Biochemist: The target is the phage regulatory protein Rha from Eubacteriales, possibly just one domain of it.

Target sequence: MNELTVINHNGQLLIDSREVARITDKDHSNLMRDIRGYIDILDTPDSNLKAANFFIESTYMDRQNQERRCYLLTRKGCDMVANKMTGEKGGEMI

Starting minibinder: SNNLTPEELLELLKDQFLIPMMILVRLGKSEKRIREIAREVADAIRKNGIDPEEFLRRARKDGKKQYGSELDIPIDILEEELQ

This is the structural model for those sequences.
Amino acid sequence: MNELTVINHNGQLLIDSREVARITDKDHSNLMRDIRGYIDILDTPDSNLKAANFFIESTYMDRQNQERRCYLLTRKGCDMVANKMTGEKGGEMI
Amino acid sequence: SNNLTPEELLELLKDQFLIPMMILVRLGKSEKRIREIAREVADAIRKNGIDPEEFLRRARKDGKKQYGSELDIPIDILEEELQ
């Protein structure tokens, strides 16, 4: 079985931020910074939105066997990344 | 389970195709990049013994339902890579 890029997690479709970075030719650390910014927007005190509906924190072991952070993106998270990376108002659209 | 049914495997690979293609299309990535990723999916389809005609039929149906015509070109590209 070849590597799978989408994870079925308790009926929820998720894609690893490392895979999003790979397919888009974007640096993973830059993508992580972008996602953290989106989370800050989503978690404002006046928002009914929950960042966990878009991005779920996770970890992986790097080549030096050190634990590093990543995100698992839901479908909503993928939609937000696709819109924001083009310069559209993805955060304001939610 | 440790063993995916043929149905479960097809559905996982279908999502492995549709979601990345939505991202690539919306970001305006080149047809070359789209084909590279479609080839990865085509390789997985072949290695797992998935019926390519059934995969394409479901991908077109779900792609149309979820994204309208947005993924028609990526699906056409996948079809080419499966031949």

Where is the site?

Structural biologist: It spans the target's N-terminal loop, strand residues L13 and I15, and helical stretches at E19 to T24 and R75 to T86. The binder meets it mainly with helices 1 and 2. All structures and outcomes here are computed, not measured.

Biochemist: The starting design is our reference. What happens with binder substitutions L27E, E40D and A44S?

Structural biologist: L27, in helix 1, rests on target T24 and M85. In helix 2, E40 pairs with target R22 and A44 grazes target N2. The variant ranks far lower, with no reliable pose. Charge on a nonpolar patch or a shortened salt-bridging side chain could be responsible.

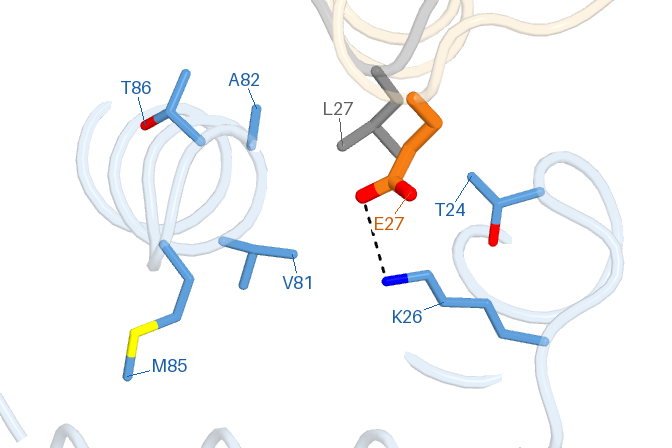
L27E near target T24 and M85, with the old side chain gray, the new one orange and target residues blue. Here and below, any dashes link polar atoms that lie close in one sampled model; only those that persist from model to model count as bonds in the text.

Biochemist: And L4S with L9M?

Structural biologist: Neither binder L4, in the opening loop, nor L9, in helix 1, steadily touches the target. The ranking holds level. The replacements make no lasting contact either, which probably explains it.

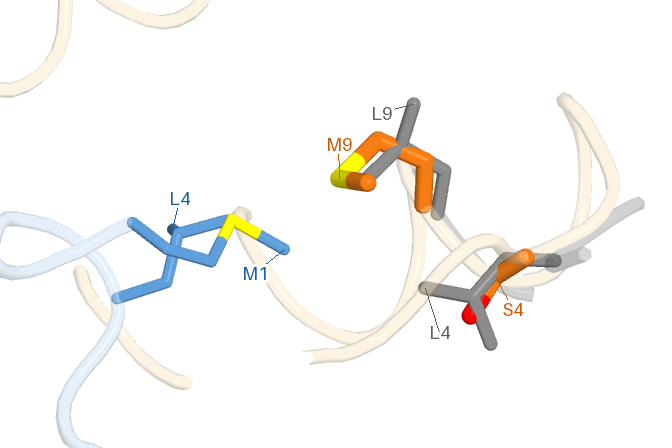
L4S and L9M with target M1 and L4.

Biochemist: What about L12A and Q66E?

Structural biologist: L12, in helix 1, brushes target L4, V6 and N8, while Q66, in helix 3, hydrogen-bonds to target R75. Predicted affinity rises, making this the reference. A12 just grazes target L4 and E66 has no steady partner, but binder Q16 gains a hydrogen bond to the target's V6 backbone. Perhaps the smaller alanine lets that loop settle, though neither substitution is isolated.

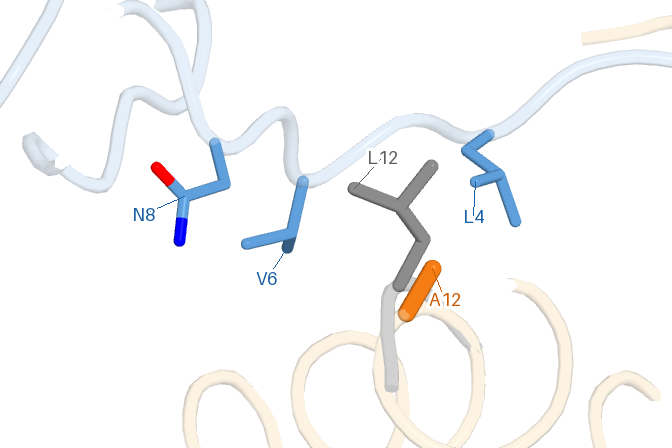
L12A beside target L4, V6 and N8.

Biochemist: How do P20W and R26H fare?

Structural biologist: Both lie in helix 1: P20 touches target I23, and R26 pairs with target D79 and leans on A82. The variant ranks about the same, so the reference stays. W20 and H26 keep the packing, but the salt bridge goes, along with some packing on target T5 and L13. That bridge may be dispensable, or tryptophan may compensate.

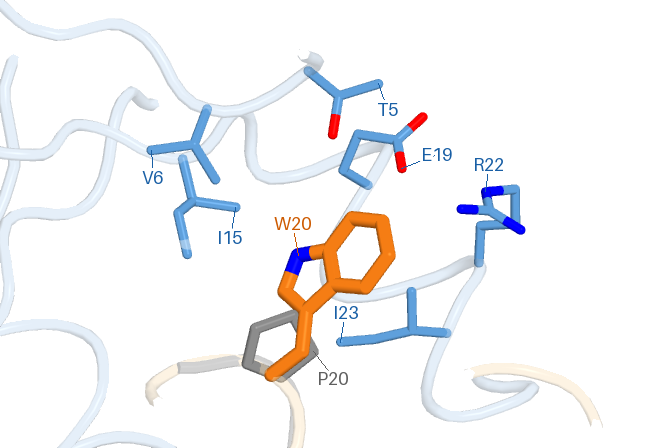
P20W among target I15, E19 and I23.

Biochemist: R26T, L27T and E40K together?

Structural biologist: R26 and E40 form salt bridges to target D79 and R22, and L27 covers target T24, M85 and T86. Predicted affinity falls sharply, and no dependable pose emerges. Lysine would plausibly repel target R22, while the threonines offer less reach.

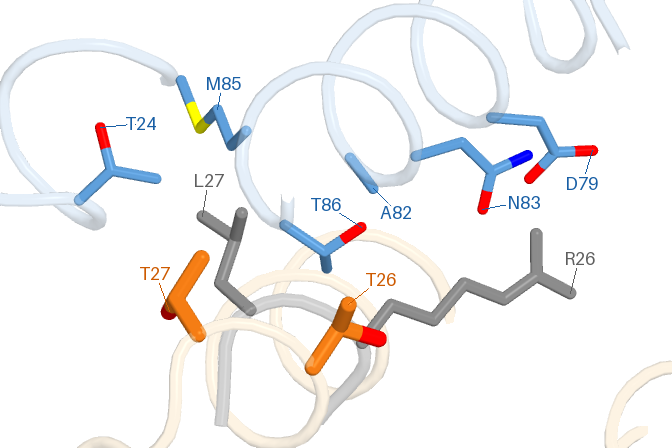
R26T and L27T near target D79, A82 and M85.

Biochemist: What of L24F with R33Y?

Structural biologist: L24, in helix 1, skims target I23 and T24. R33, in helix 2, hydrogen-bonds to the target's R22 and I23 backbone and pairs with D25. The variant badly underperforms in silico, and its placement is uncertain. Tyrosine lacks the charge to pair with target D25, and phenylalanine may crowd the interface.

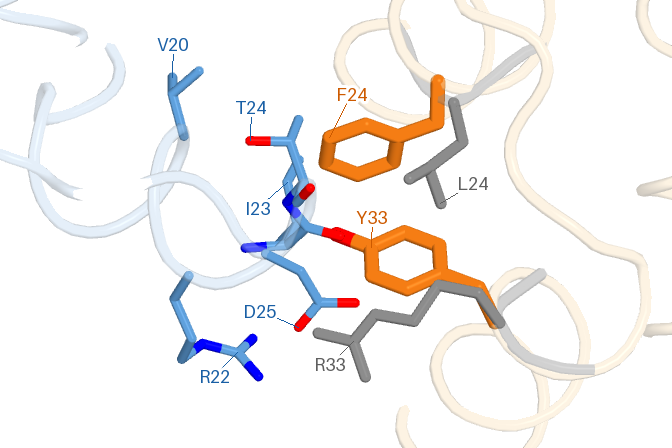
L24F and R33Y laid onto the earlier design's pose, near target R22 to D25.

Biochemist: And L13V with L24M?

Structural biologist: Binder L13, in helix 1, lies against target L4, while L24 sits at the edge of target I23 and T24. This ranks much lower. M24 packs on target I23 and binder K29 pairs with target D25, but V13 scarcely reaches target L4. Binder Q16 and I19 also lose contacts, so a loosened hold on the target's N-terminal region may be the cost.

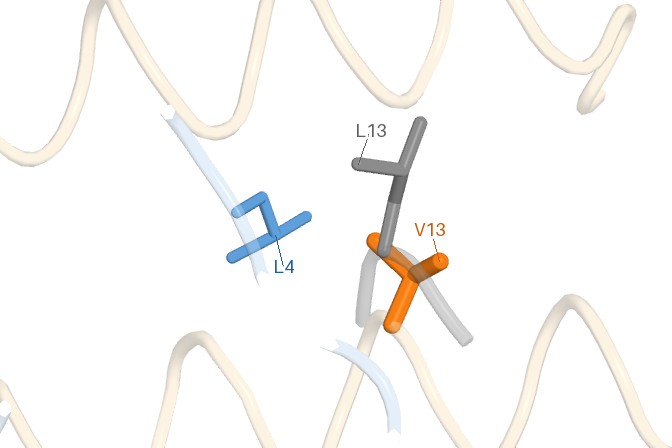
L13V beside target L4.

Biochemist: What do Q16M, L24E and E40Q do?

Structural biologist: Q16, in helix 1, hydrogen-bonds to target T5 and the T5 and V6 backbone. L24 lightly touches target I23 and T24, and E40 pairs with target R22. The ranking drops steeply, without a trustworthy pose. Methionine cannot reproduce those hydrogen bonds and glutamine cannot form a salt bridge; either could matter, as could the new charge at 24.

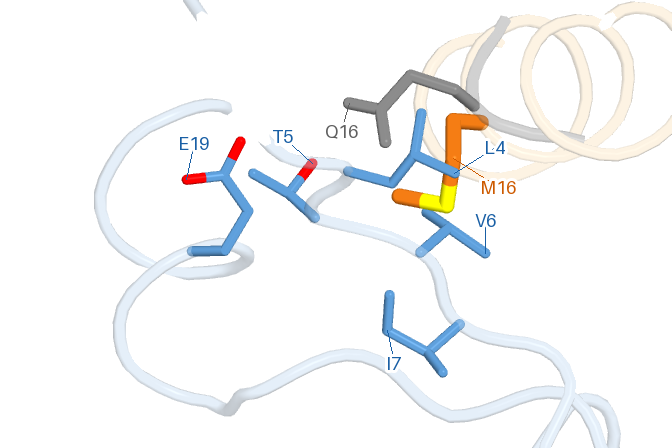
Q16M laid onto the earlier design's pose, near target T5 and V6.

Biochemist: How about L4T, I37M and K47R?

Structural biologist: Binder L4 grazes target L4. In helix 2, I37 packs against target I23 and K47 brushes target N2. Predicted affinity falls a long way, and the pose is unresolved. I suspect I37M, since it replaces the only firm contact with a more flexible side chain.

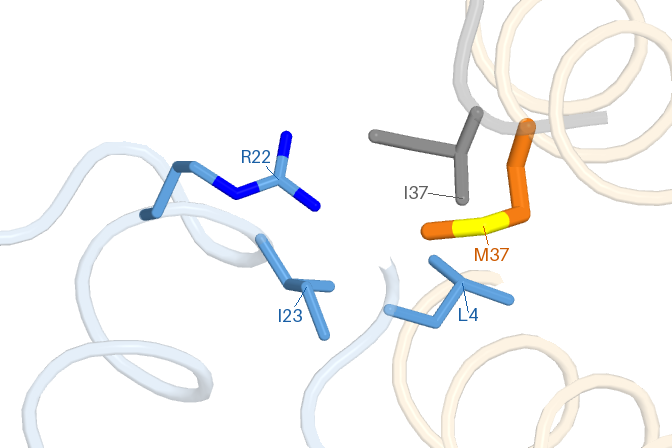
I37M near target R22 and I23.

Biochemist: And A12L, I37F and K47T?

Structural biologist: A12 and K47 only skim target L4 and N2, whereas I37 sits on target I23. The variant ranks far below the reference, with no convincing pose. The starting design accommodates leucine at 12, so a poorly fitting ring at 37 seems likelier.

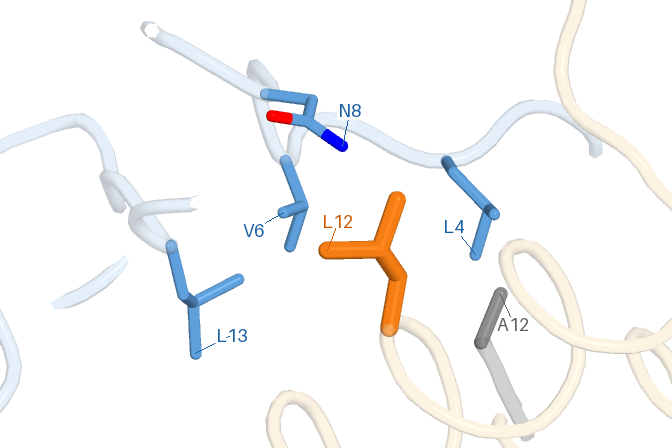
A12L near target L4, V6 and N8.

Biochemist: What happens with R26S, L27I and I37M?

Structural biologist: R26 meets target D79 and A82, L27 meets target T24, M85 and T86, and I37 meets target I23. In silico, it underperforms heavily and finds no settled placement. Position 37 is suspect again, though serine's short reach or isoleucine's branching could contribute.

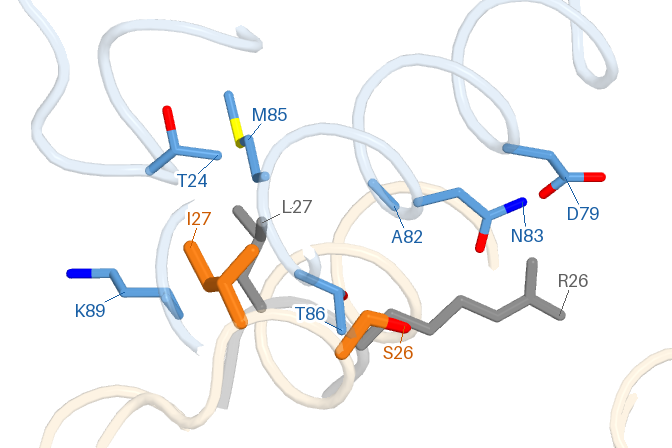
R26S and L27I near target D79, A82 and M85.

Biochemist: Q16V, P20N and I23R?

Structural biologist: Q16 bonds to the target's N-terminal loop, P20 touches target I23, and binder I23, also in helix 1, contacts target C78. The result ranks far lower, with no credible pose. Valine forfeits side-chain hydrogen bonds, and the other two bring polarity to a largely nonpolar surface, which probably hurts.

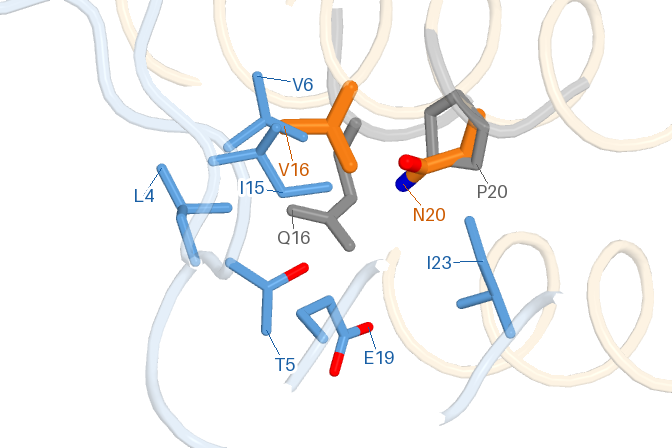
Q16V and P20N laid onto the earlier design's pose, near target T5, V6 and I23.

Biochemist: What about L4M, Q16M and I23T?

Structural biologist: Binder L4 hardly touches target L4, Q16 holds target T5 and V6, and binder I23 rests on target C78. Predicted affinity plunges, leaving the pose undetermined. Lost hydrogen bonds at 16 and less nonpolar surface at 23 are both plausible causes.

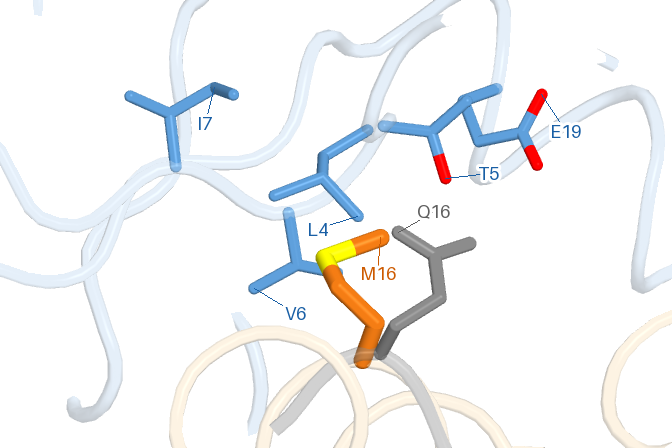
Q16M laid onto the earlier design's pose, beside target L4 to I7.

Biochemist: And N3G, P20Y and R57K?

Structural biologist: N3, in the opening loop, and R57, in helix 3, have no steady target contact; P20 touches target I23. The variant outperforms in silico and becomes the reference. Y20 packs on target I15, E19 and I23 and hydrogen-bonds to T5 and E19, while G3 and K57 stay unengaged. Tyrosine is the likely contributor, though not isolated: its hydroxyl makes bonds that the earlier tryptophan does not.

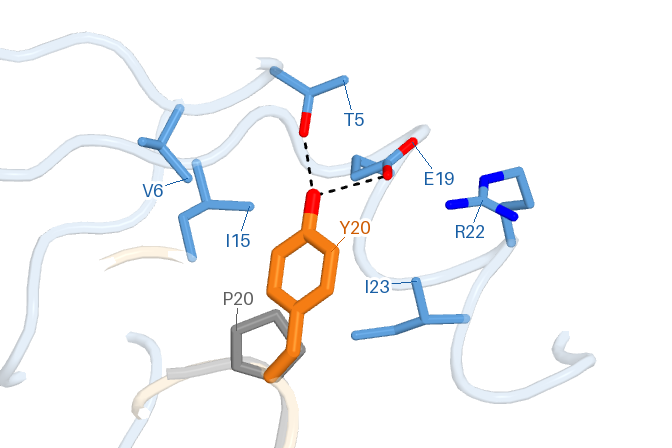
P20Y among target T5, I15, E19 and I23.

Biochemist: How do I23M and R33K compare?

Structural biologist: Binder I23 contacts target C78, and R33 engages the target's R22 and I23 backbone and D25. Predicted affinity is essentially unchanged, so neither is kept. M23 extends to target T24 and A82, while K33 retains only the D25 salt bridge. Other contacts shift too, and gains may offset losses.

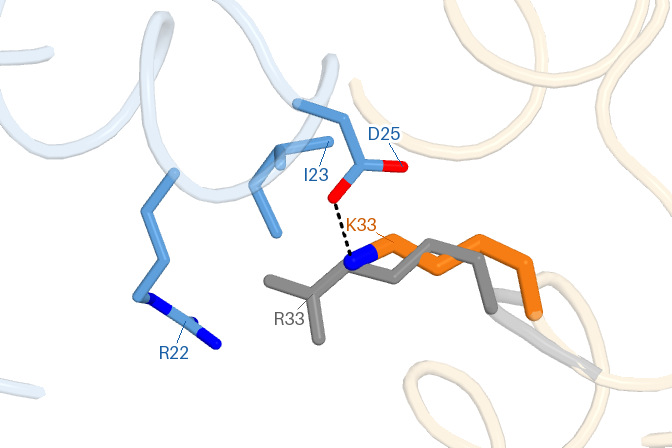
R33K near target R22, I23 and D25.

Biochemist: L27H with K47R?

Structural biologist: L27 covers target T24, A82 and M85, and K47 brushes target N2 and E3. It ranks level with the reference, which stays. H27 covers the same patch and R47 merely grazes target E3. Leucine is apparently replaceable when its packing is preserved.

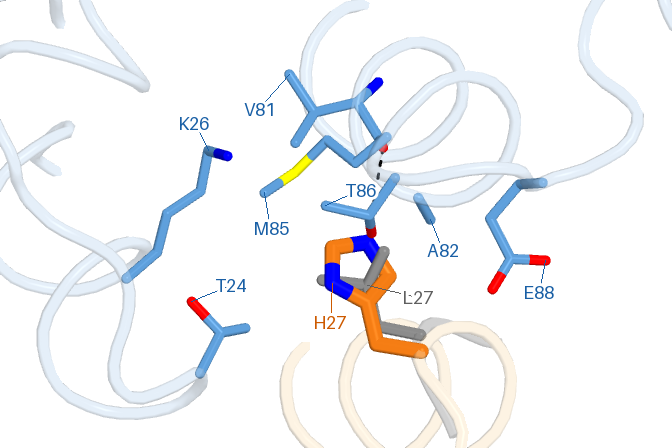
L27H against target T24, A82 and M85.

Biochemist: And I19W with R26Y?

Structural biologist: I19, in helix 1, nestles against target L13, I15 and C78, while R26 meets target D79 and A82. The variant ranks lower. W19 additionally reaches target L14, T74 and R75, and new salt bridges form elsewhere. However, Y26 loses the bridge to target D79, binder D15 its bridge to target R75, and binder M22 its contact with target C78. The bulkier ring at 19 may displace its neighbours.

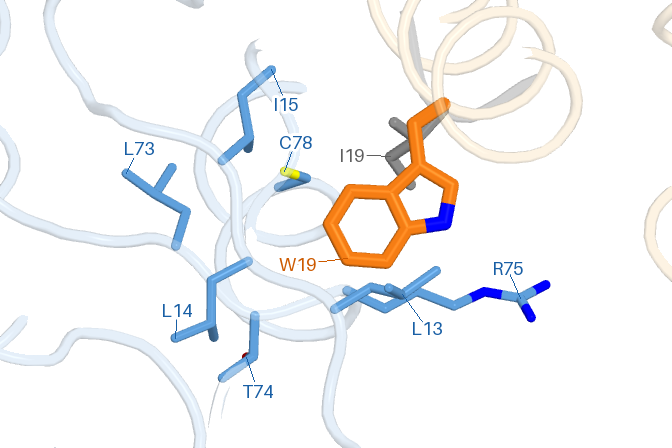
I19W among target L13, I15, R75 and C78.

Biochemist: Which design is best overall?

Structural biologist: The one carrying N3G, L12A, P20Y, R57K and Q66E. It ranks far higher than the start, with a confidently predicted interface.

Final sequence: SNGLTPEELLEALKDQFLIYMMILVRLGKSEKRIREIAREVADAIRKNGIDPEEFLKRARKDGKKEYGSELDIPIDILEEELQ

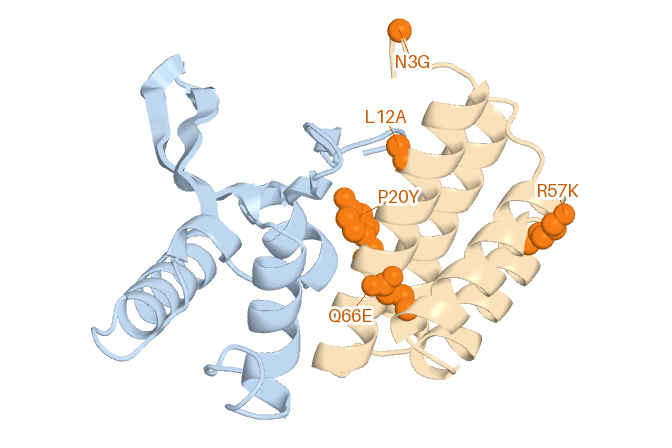
The final complex, with the target pale blue, the binder pale orange and side chains differing from the start as orange spheres.

Biochemist: So what does this target want from a binder?

Structural biologist: The predictions favor glutamine at binder position 16 to hydrogen-bond with the target's N-terminal loop, and tyrosine at 20 to bridge target T5 and E19. They favor nonpolar packing from binder L13 on target L4, I19 and I23 around target C78, L27 on target M85, and I37 on target I23, with methionine apparently tolerated at 23 and histidine at 27. Around that core, they favor a positive residue at 33 for target D25 and glutamate at 40 for target R22; the salt bridge from binder R26 looks more negotiable.

They argue against replacing binder Q16, I37 or E40, shrinking L13, enlarging I19, or putting charge at 23 or 27. Since substitutions come in groups, each of these preferences remains an inference.